# Single-residue changes in an antibody Fv against a DUF2188 domain-containing protein

The target was a DUF2188 domain-containing protein from Actinomycetes.

Target sequence: MAQGDIETYWEDGSWKNRREGSERAFGVGYGTKDEAIAAGRAAAQTDKVEHVIKNQDGTISEKNSYGHDPRNVPG

Starting Fv, numbered sequentially along each chain: VH: QVQLVQSGAEVKKPGASVKVSCKASGYTKTNSFAHWVRQAPRQGLEWMGEIRTYNGRTRLNQKFKDRVTMTRDTSTSTVYMELSSLRSEDTAVYYCARGRGGSALIYWGQGTLVTVSS VL: DIVMTQTPLSLSVTPGQPASISCRSSQSLSDGSSIYRLYWYLHKPGQPPQLLIYEASNRYSGVPDRFSGSGSGTDFTLKISRVEAEDVGVYYCMQTLEYPFTFGGGTKVEIK

Predicted starting complex, target first:
């Protein structure tokens, strides 16, 4: 069962998307940030979760919310 | 520009071991997992296992668990698969494959034919 | 282990005609979200396998748009809208939801 939000991040020379907390990405890795963001946004919109976009250094660049999915409710 | 180059073909007798190498070039840091997939003559593809190149952690197909070992050498961007106690049914082409952190196998080596015969 | 069943085992296709390959899994390939851990590969004679479709419906870079993937849950389809000579080979679906990763048995596509 998916745990939550989608993260777009830089790792080892490519931009990637993963579900927060997951060790394994989804997608195919991307050469540009914009390509990875587009894929991550589509997933977050479909799953109605937040999309966290990070800079290359790991700091958060942007957070976007696409709905209220009960899977993200505290408790 | 990403290339996976495997070691050459091997001929082995039953009971021996084989170690196949797979060297990555062109981007060495964009893939956290390397996989081994084999194909016996007139058979389909069979996943043997994976190794996370960052820390060497493996997940092995239970079919091979006590006969297969996967290792890596980060300094040379090389992963290895060793299959022991070889049997004739281990005759196959062995492929290494890598993705970009996900599950898709994007880059494939050229394959290594291992022949096990008496 | 998740069993992947492909049909048909082989296809003989007149050039320019469509082809459709079915892949069925023994359990849902959803990872609890909209992502299905289902991949399509083409294994041409004399070459290593190559990725065509990732996560059920996404065409990998450089793959011609005559290839499309669809499906959800346990039922997935690869379609080739117009088969060309270069499309000859064995097509495999693969799941990566659970270890061990497993392939379908393959569908051989030939030109008639």
């Amino acid at each position: 069962m998916a745990q939550g939000d989608i993260e777009t991040y830089w790792e080892d020379g490519s931009w990637k998307n993963r579900r927060e907390g997951s060790e394994r990405a989804f997608g195919v890795g991307y050469g540009t940030k914009d390509e990875a963001i587009a894929a991550g946004r589509a997933a977050a919109q479909t799953d109605k979760v937040e999309h966290v976009i990070k800079n290359q250094d790991g700091t958060i660049s942007e957070k976007n919310s696409y709905g209220h999915d009960p899977r993200n409710v505290p408790g | 520009q990403v290339q996976l180059v495997q070691s050459g073909a091997e001929v082995k007798k039953p009971g021996a071991s084989v170690k196949v190498s797979c060297k990555a070039s062109g981007y060495t840091k964009t893939n956290s997992f390397a996989h081994w997939v084999r194909q016996a003559p007139r058979q389909g593809l069979e996943w043997m296992g994976e190794i996370r190149t960052y820390n060497g952690r493996t997940r092995l197909n239970q079919k091979f668990k006590d006969r297969v070992t996967m290792t890596r050498d980060t300094s040379t961007s090389t992963v290895y698969m060793e299959l022991s106690s070889l049997r004739s049914e281990d005759t196959a082409v062995y492929y290494c494959a890598r993705g970009r952190g996900g599950s898709a196998l994007i880059y494939w080596g050229q394959g290594t034919l291992v022949t096990v015969s008496s | 282990d998740i069993v992947m069943t492909q049909t048909p085992l082989s296809l003989s296709v007149t050039p320019g005609q469509p082809a459709s390959i079915s892949c069925r899994s023994s359990q849902s390939l959803s990872d609890g979200s909209s992502i299905y851990r289902l991949y399509w590969y083409l294994h041409k004679p004399g070459q290593p396998p190559q990725l065509l479709i990732y996560e059920a419906s996404n065409r990998y870079s450089g793959v011609p748009d005559r290839f499309s993937g669809s499906g959800s849950g346990t039922d997935f389809t690869l379609k080739i809208s117009r088969v060309e000579a270069e499309d000859v080979g064995v097509y495999y679906c693969m799941q990566t939801l659970e270890y061990p990763f497993t392939f379908g048995g393959g569908t051989k596509v030939e030109i008639k």

All structures and effects on binding described here were computed, and none was measured in an experiment.

## 1. Heavy S103D

Heavy S103D, in CDR-H3, gave a better predicted binder than the starting Fv. Ser103 had only grazed target Arg24 and Ala25, whereas Asp103 formed a salt bridge with Arg24, a loop residue already paired with heavy Glu50. Light Arg37 also gained a hydrogen bond to the backbone of target Arg24.

The added charge pairing probably outweighed the loss of packing between heavy Arg100 and target Gly29, and of a backbone hydrogen bond between heavy Gly101 and target Ala25. This mutant became the template for further changes.

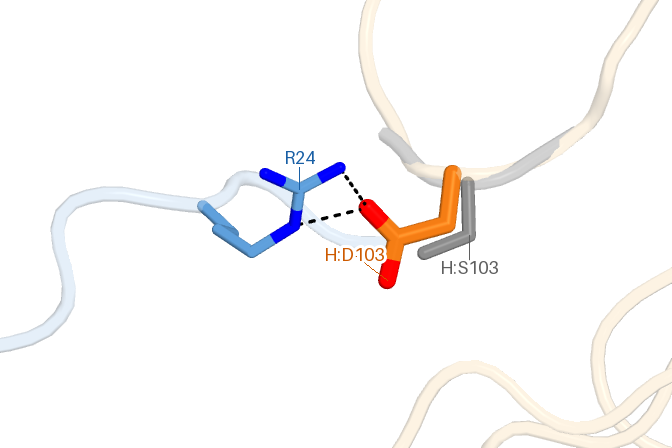
Heavy S103D beside target Arg24, with the old side chain in gray, the new one in orange and the target in blue. These views use one predicted model apiece and draw its polar contacts as dashes; only those that persist from model to model count as bonds in the text.

## 2. Heavy N31R

Predicted binding was essentially unchanged by heavy N31R, in CDR-H1. Asn31 had made only marginal contact with target Asp12, and so did Arg31. Although arginine can pair with a carboxylate, no salt bridge formed, which suggested that an opposite charge nearby was not enough without suitable geometry. The template kept Asn31.

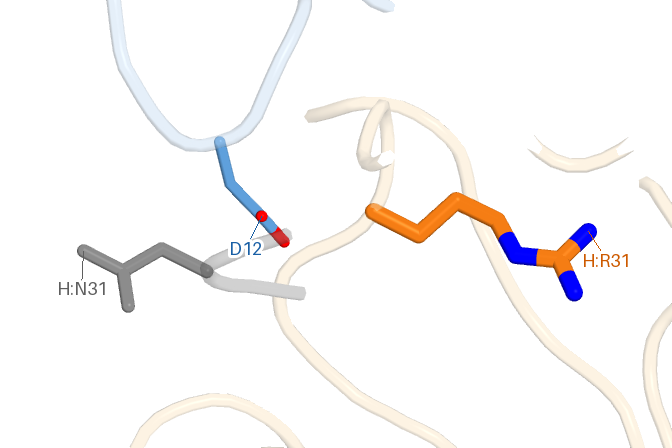
Heavy N31R near target Asp12, with the old binder superimposed on the new pose.

## 3. Light S33Y

Light S33Y, in CDR-L1, produced a predicted gain. Ser33 had formed a hydrogen bond with target Arg19. Tyr33 instead bonded to the backbone of target Gly4 and lay against Gly4, Arg19, Asp47 and Val49. Its ring apparently covered a surface that serine was too small to span, while still offering a hydroxyl for hydrogen bonding. The change joined heavy S103D in the template.

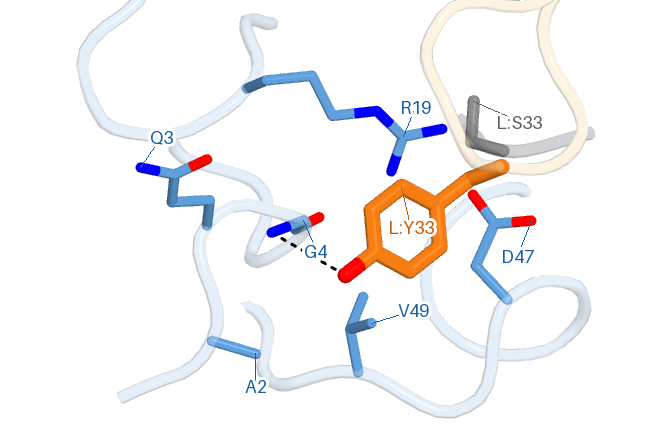
Light S33Y with target Gly4, Arg19, Asp47 and Val49.

## 4. Light D31G

The CDR-L1 mutant light D31G was a far poorer predicted binder than the template. Asp31 had formed a salt bridge with Arg19, on a target strand, while Gly31 made no lasting contact with the target. Light Tyr33 also lost its contact with target Val49. Removing the carboxylate was the likely cause, perhaps compounded by the flexibility that glycine brings to a loop. The change was not kept.

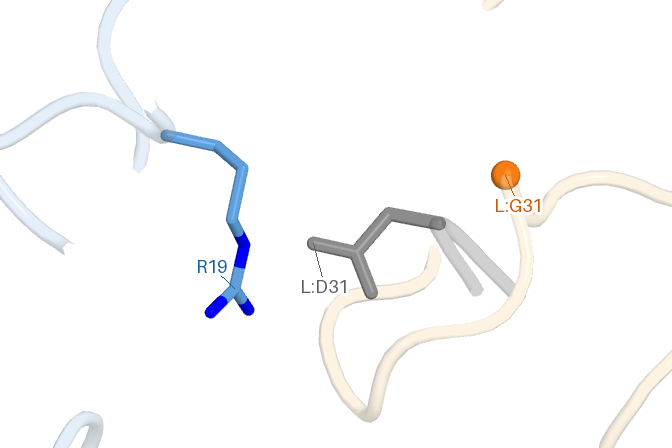
Light D31G and target Arg19.

## 5. Light Y54W

The framework change light Y54W brought neither a predicted gain nor a loss. Trp54 rested against target Gly27 and Val28, as Tyr54 had, and the backbone of heavy Arg100 picked up a hydrogen bond to target Ser14. Either aromatic ring seemed sufficient to cover this stretch of target loop. The template retained light Tyr54.

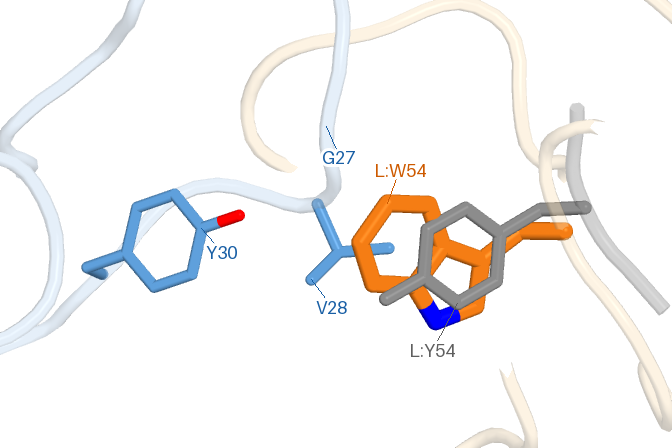
Light Y54W alongside target Gly27, Val28 and Tyr30.

## 6. Light D31L

Light D31L, in CDR-L1, caused a large predicted loss. The salt bridge to target Arg19 gave way to a hydrogen bond from the Leu31 backbone, and light Arg37 no longer lay against target Phe26. Leucine roughly resembles aspartate in shape but has no charge. Together with the glycine mutant, this implied that the position depended on the carboxylate and that bulk could not replace it. Asp31 stayed in the template.

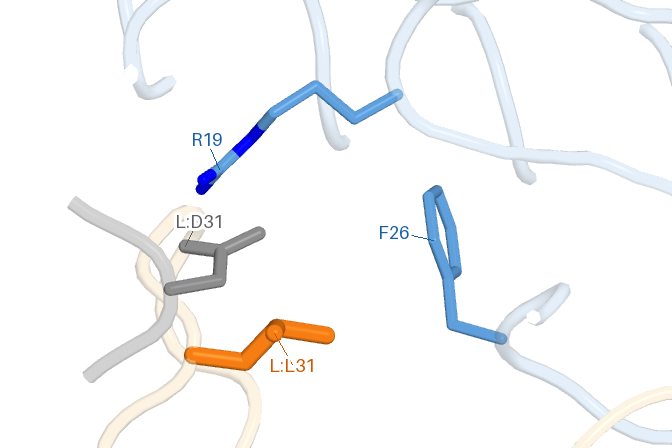
Light D31L with target Arg19 and Phe26.

## 7. Heavy G102T

With heavy G102T, in CDR-H3, predicted binding stayed level with the template. Gly102 had only brushed target Ala25 and Gly27. Thr102 fitted along the target loop from Ala25 to Val28 and hydrogen-bonded to the Gly27 backbone. Heavy Arg100 regained its packing with target Gly29, but light Arg37 lost its packing with target Phe26. The contacts did not clearly explain why this broader footprint brought no benefit, and the change was left out.

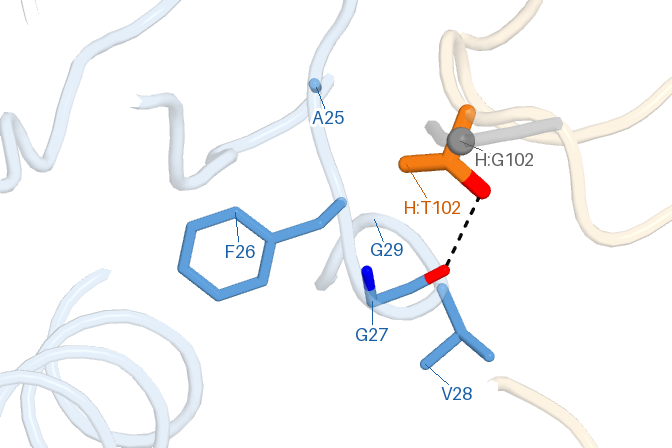
Heavy G102T and the target segment from Ala25 to Gly29.

## 8. Light L97F

Light L97F, in CDR-L3, was neutral for predicted binding. Neither Leu97 nor Phe97 engaged the target consistently, so the larger hydrophobic side chain presumably had no target surface to bury. The template remained as it was.

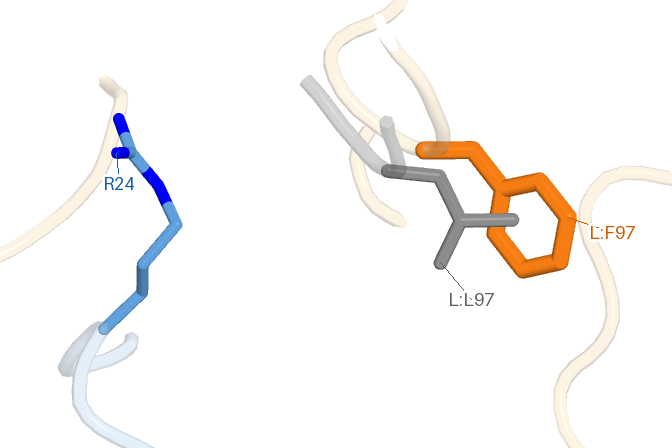
Light L97F shown with target Arg24.

## 9. Light Y33I

A predicted loss followed from light Y33I, in CDR-L1. Ile33 gave up the hydrogen bond to the backbone of target Gly4 and the ring's contacts with Gly4, Arg19, Asp47 and Val49. Its own backbone bonded to target Asp47, and the backbone of light Asp31 gained a bond to target Arg19, but these evidently did not compensate. The shorter, branched side chain probably could not reach across the patch, and the template kept Tyr33.

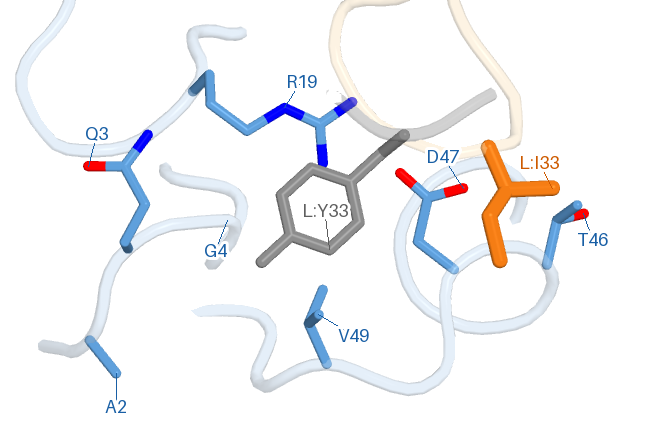
Light Y33I with target Gly4, Arg19, Thr46, Asp47 and Val49.

## 10. Light Y33P

Light Y33P, at the same CDR-L1 position, made a poorer predicted binder than the template. Of the target surface that tyrosine had covered, Pro33 touched only Asp47, although the light Asp31 backbone again bonded to target Arg19. As with isoleucine, a compact nonpolar residue appeared to be no substitute for the reach and hydroxyl of tyrosine. Neither mutant separated the contribution of the ring from that of the hydroxyl. The change was discarded.

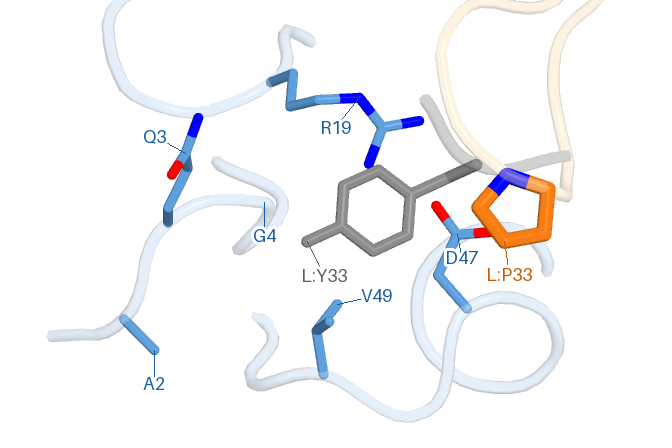
Light Y33P among target Gly4, Arg19, Asp47 and Val49.

## 11. Light S34M

The CDR-L1 change light S34M made no appreciable difference to predicted binding. Ser34 had hydrogen-bonded to Asp47, in a target helix, through both backbone and side chain. Met34 kept the backbone bond and leaned against target Thr46 and Asp47, while light Tyr33 gained a bond to the backbone of target Gln3. These additions may have roughly balanced the lost hydroxyl bond. Ser34 remained in the template.

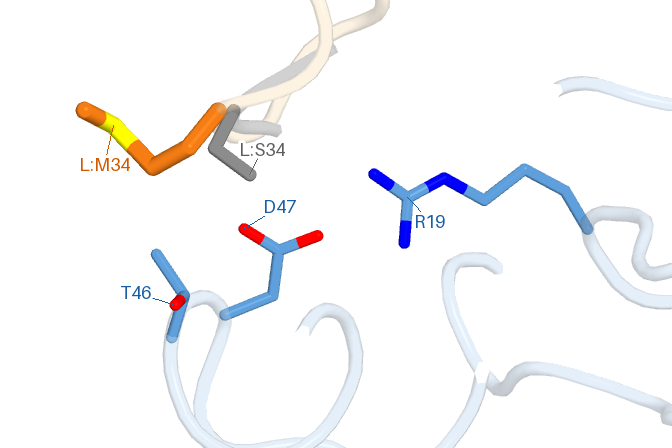
Light S34M beside target Arg19, Thr46 and Asp47.

## 12. Heavy Y54K

The CDR-H2 mutant heavy Y54K was a better predicted binder than the template. Tyr54 had scarcely reached Asp12, in a target loop, whereas Lys54 formed a salt bridge with it. Heavy Asn31 also settled against target Asp12, and the heavy Arg100 backbone bonded to target Ser14. That bond had also appeared in the neutral light Y54W mutant, so the pairing of a flexible, positive side chain with the carboxylate was the likelier explanation. The change was carried into the template.

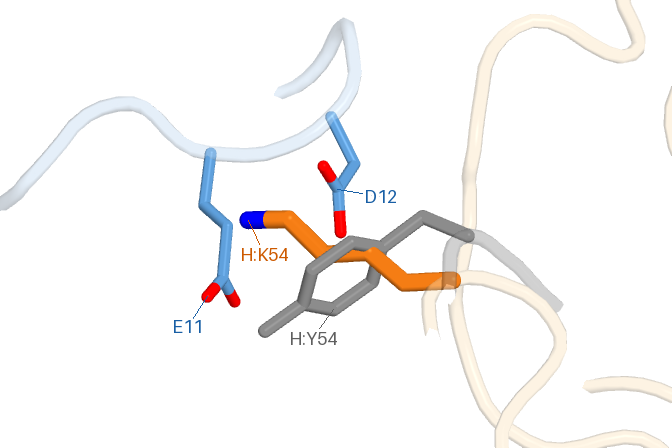
Heavy Y54K with target Glu11 and Asp12.

## 13. Heavy N31H

Heavy N31H, in CDR-H1, left predicted binding about the same. In this template Asn31 lay against target Asp12, while His31 had no persistent target contact. Taken with the neutral arginine mutant, this suggested that the side chain at heavy position 31 contributed little. The change was not adopted.

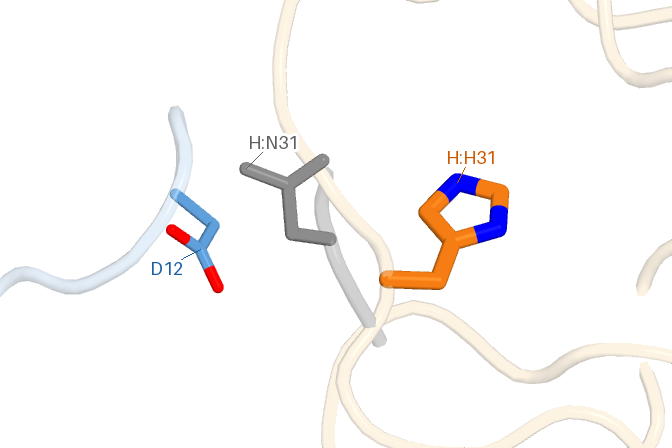
Heavy N31H and target Asp12.

## 14. Light I35E

Light I35E, in CDR-L1, resulted in a large predicted loss. Ile35 had sat against the ring of target Phe26, but Glu35 made only glancing contact with Arg19, Phe26 and Ala43, and formed no salt bridge with the arginine. Light Tyr33 lost contact with target Val49, and light Arg37 lost both its hydrogen bond to the target Ala25 backbone and its packing with Phe26.

A charged group was probably costly at this hydrophobic site, and it seemed to unsettle neighbouring residues of the CDR. The template retained Ile35.

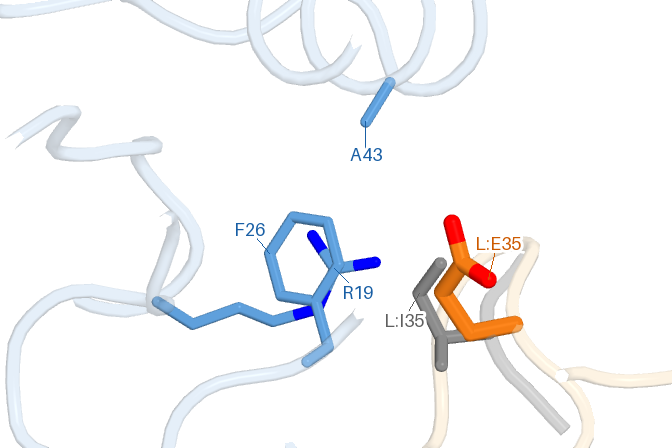
Light I35E with target Arg19, Phe26 and Ala43.

## 15. Heavy L105F

Heavy L105F, in CDR-H3, yielded a predicted binder comparable to the template. Neither Leu105 nor Phe105 held a stable contact with the target, which probably explained the tolerance. A hydrogen bond appeared between heavy Ser32 and target Lys16 without evident benefit, and the change was not kept.

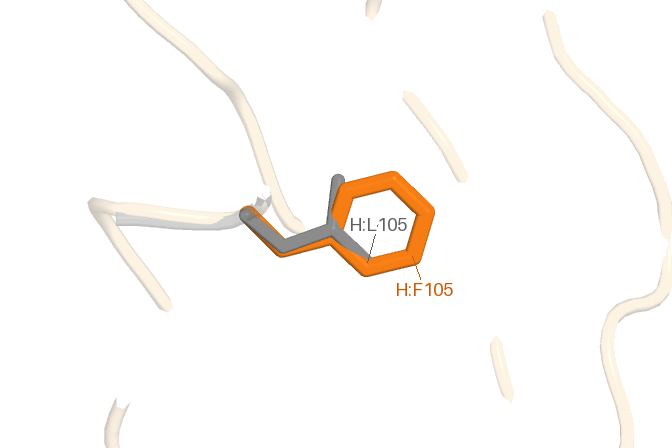
Heavy L105F, with no target residue close enough to be drawn.

## Final design and interface preferences

The best design combined heavy S103D, light S33Y and heavy Y54K. It was a far better predicted binder than the starting Fv, and its interface was modelled with confidence.

Final Fv: VH: QVQLVQSGAEVKKPGASVKVSCKASGYTKTNSFAHWVRQAPRQGLEWMGEIRTKNGRTRLNQKFKDRVTMTRDTSTSTVYMELSSLRSEDTAVYYCARGRGGDALIYWGQGTLVTVSS VL: DIVMTQTPLSLSVTPGQPASISCRSSQSLSDGYSIYRLYWYLHKPGQPPQLLIYEASNRYSGVPDRFSGSGSGTDFTLKISRVEAEDVGVYYCMQTLEYPFTFGGGTKVEIK

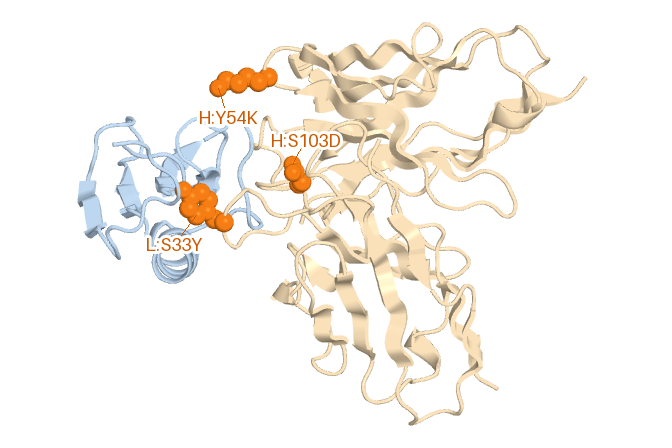
The final complex, with the target in pale blue, the binder in pale orange and the side chains that differ from the start as orange spheres.

The predictions favored opposite charges placed where they could form salt bridges: aspartate at light 31 for target Arg19, aspartate at heavy 103 for target Arg24, and lysine at heavy 54 for target Asp12. In the final model, heavy Glu50 also paired with target Arg24, heavy Arg52 with target Glu11 and Glu23, and heavy Arg57 with target Glu23, although these positions were not varied.

For packing, the predictions favored tyrosine at light 33, spanning the target surface around Gly4, Arg19, Asp47 and Val49, and hydrophobic isoleucine at light 35 against target Phe26. Tyrosine and tryptophan served about equally at light 54, over target Gly27 and Val28. The larger side chains tried at heavy 31, 102 and 105 and at light 34 and 97 brought no predicted gain, even where they added contacts. The changes to avoid all lay in CDR-L1: removing the carboxylate at light 31, putting a smaller aliphatic residue at light 33, and introducing a negative charge at light 35.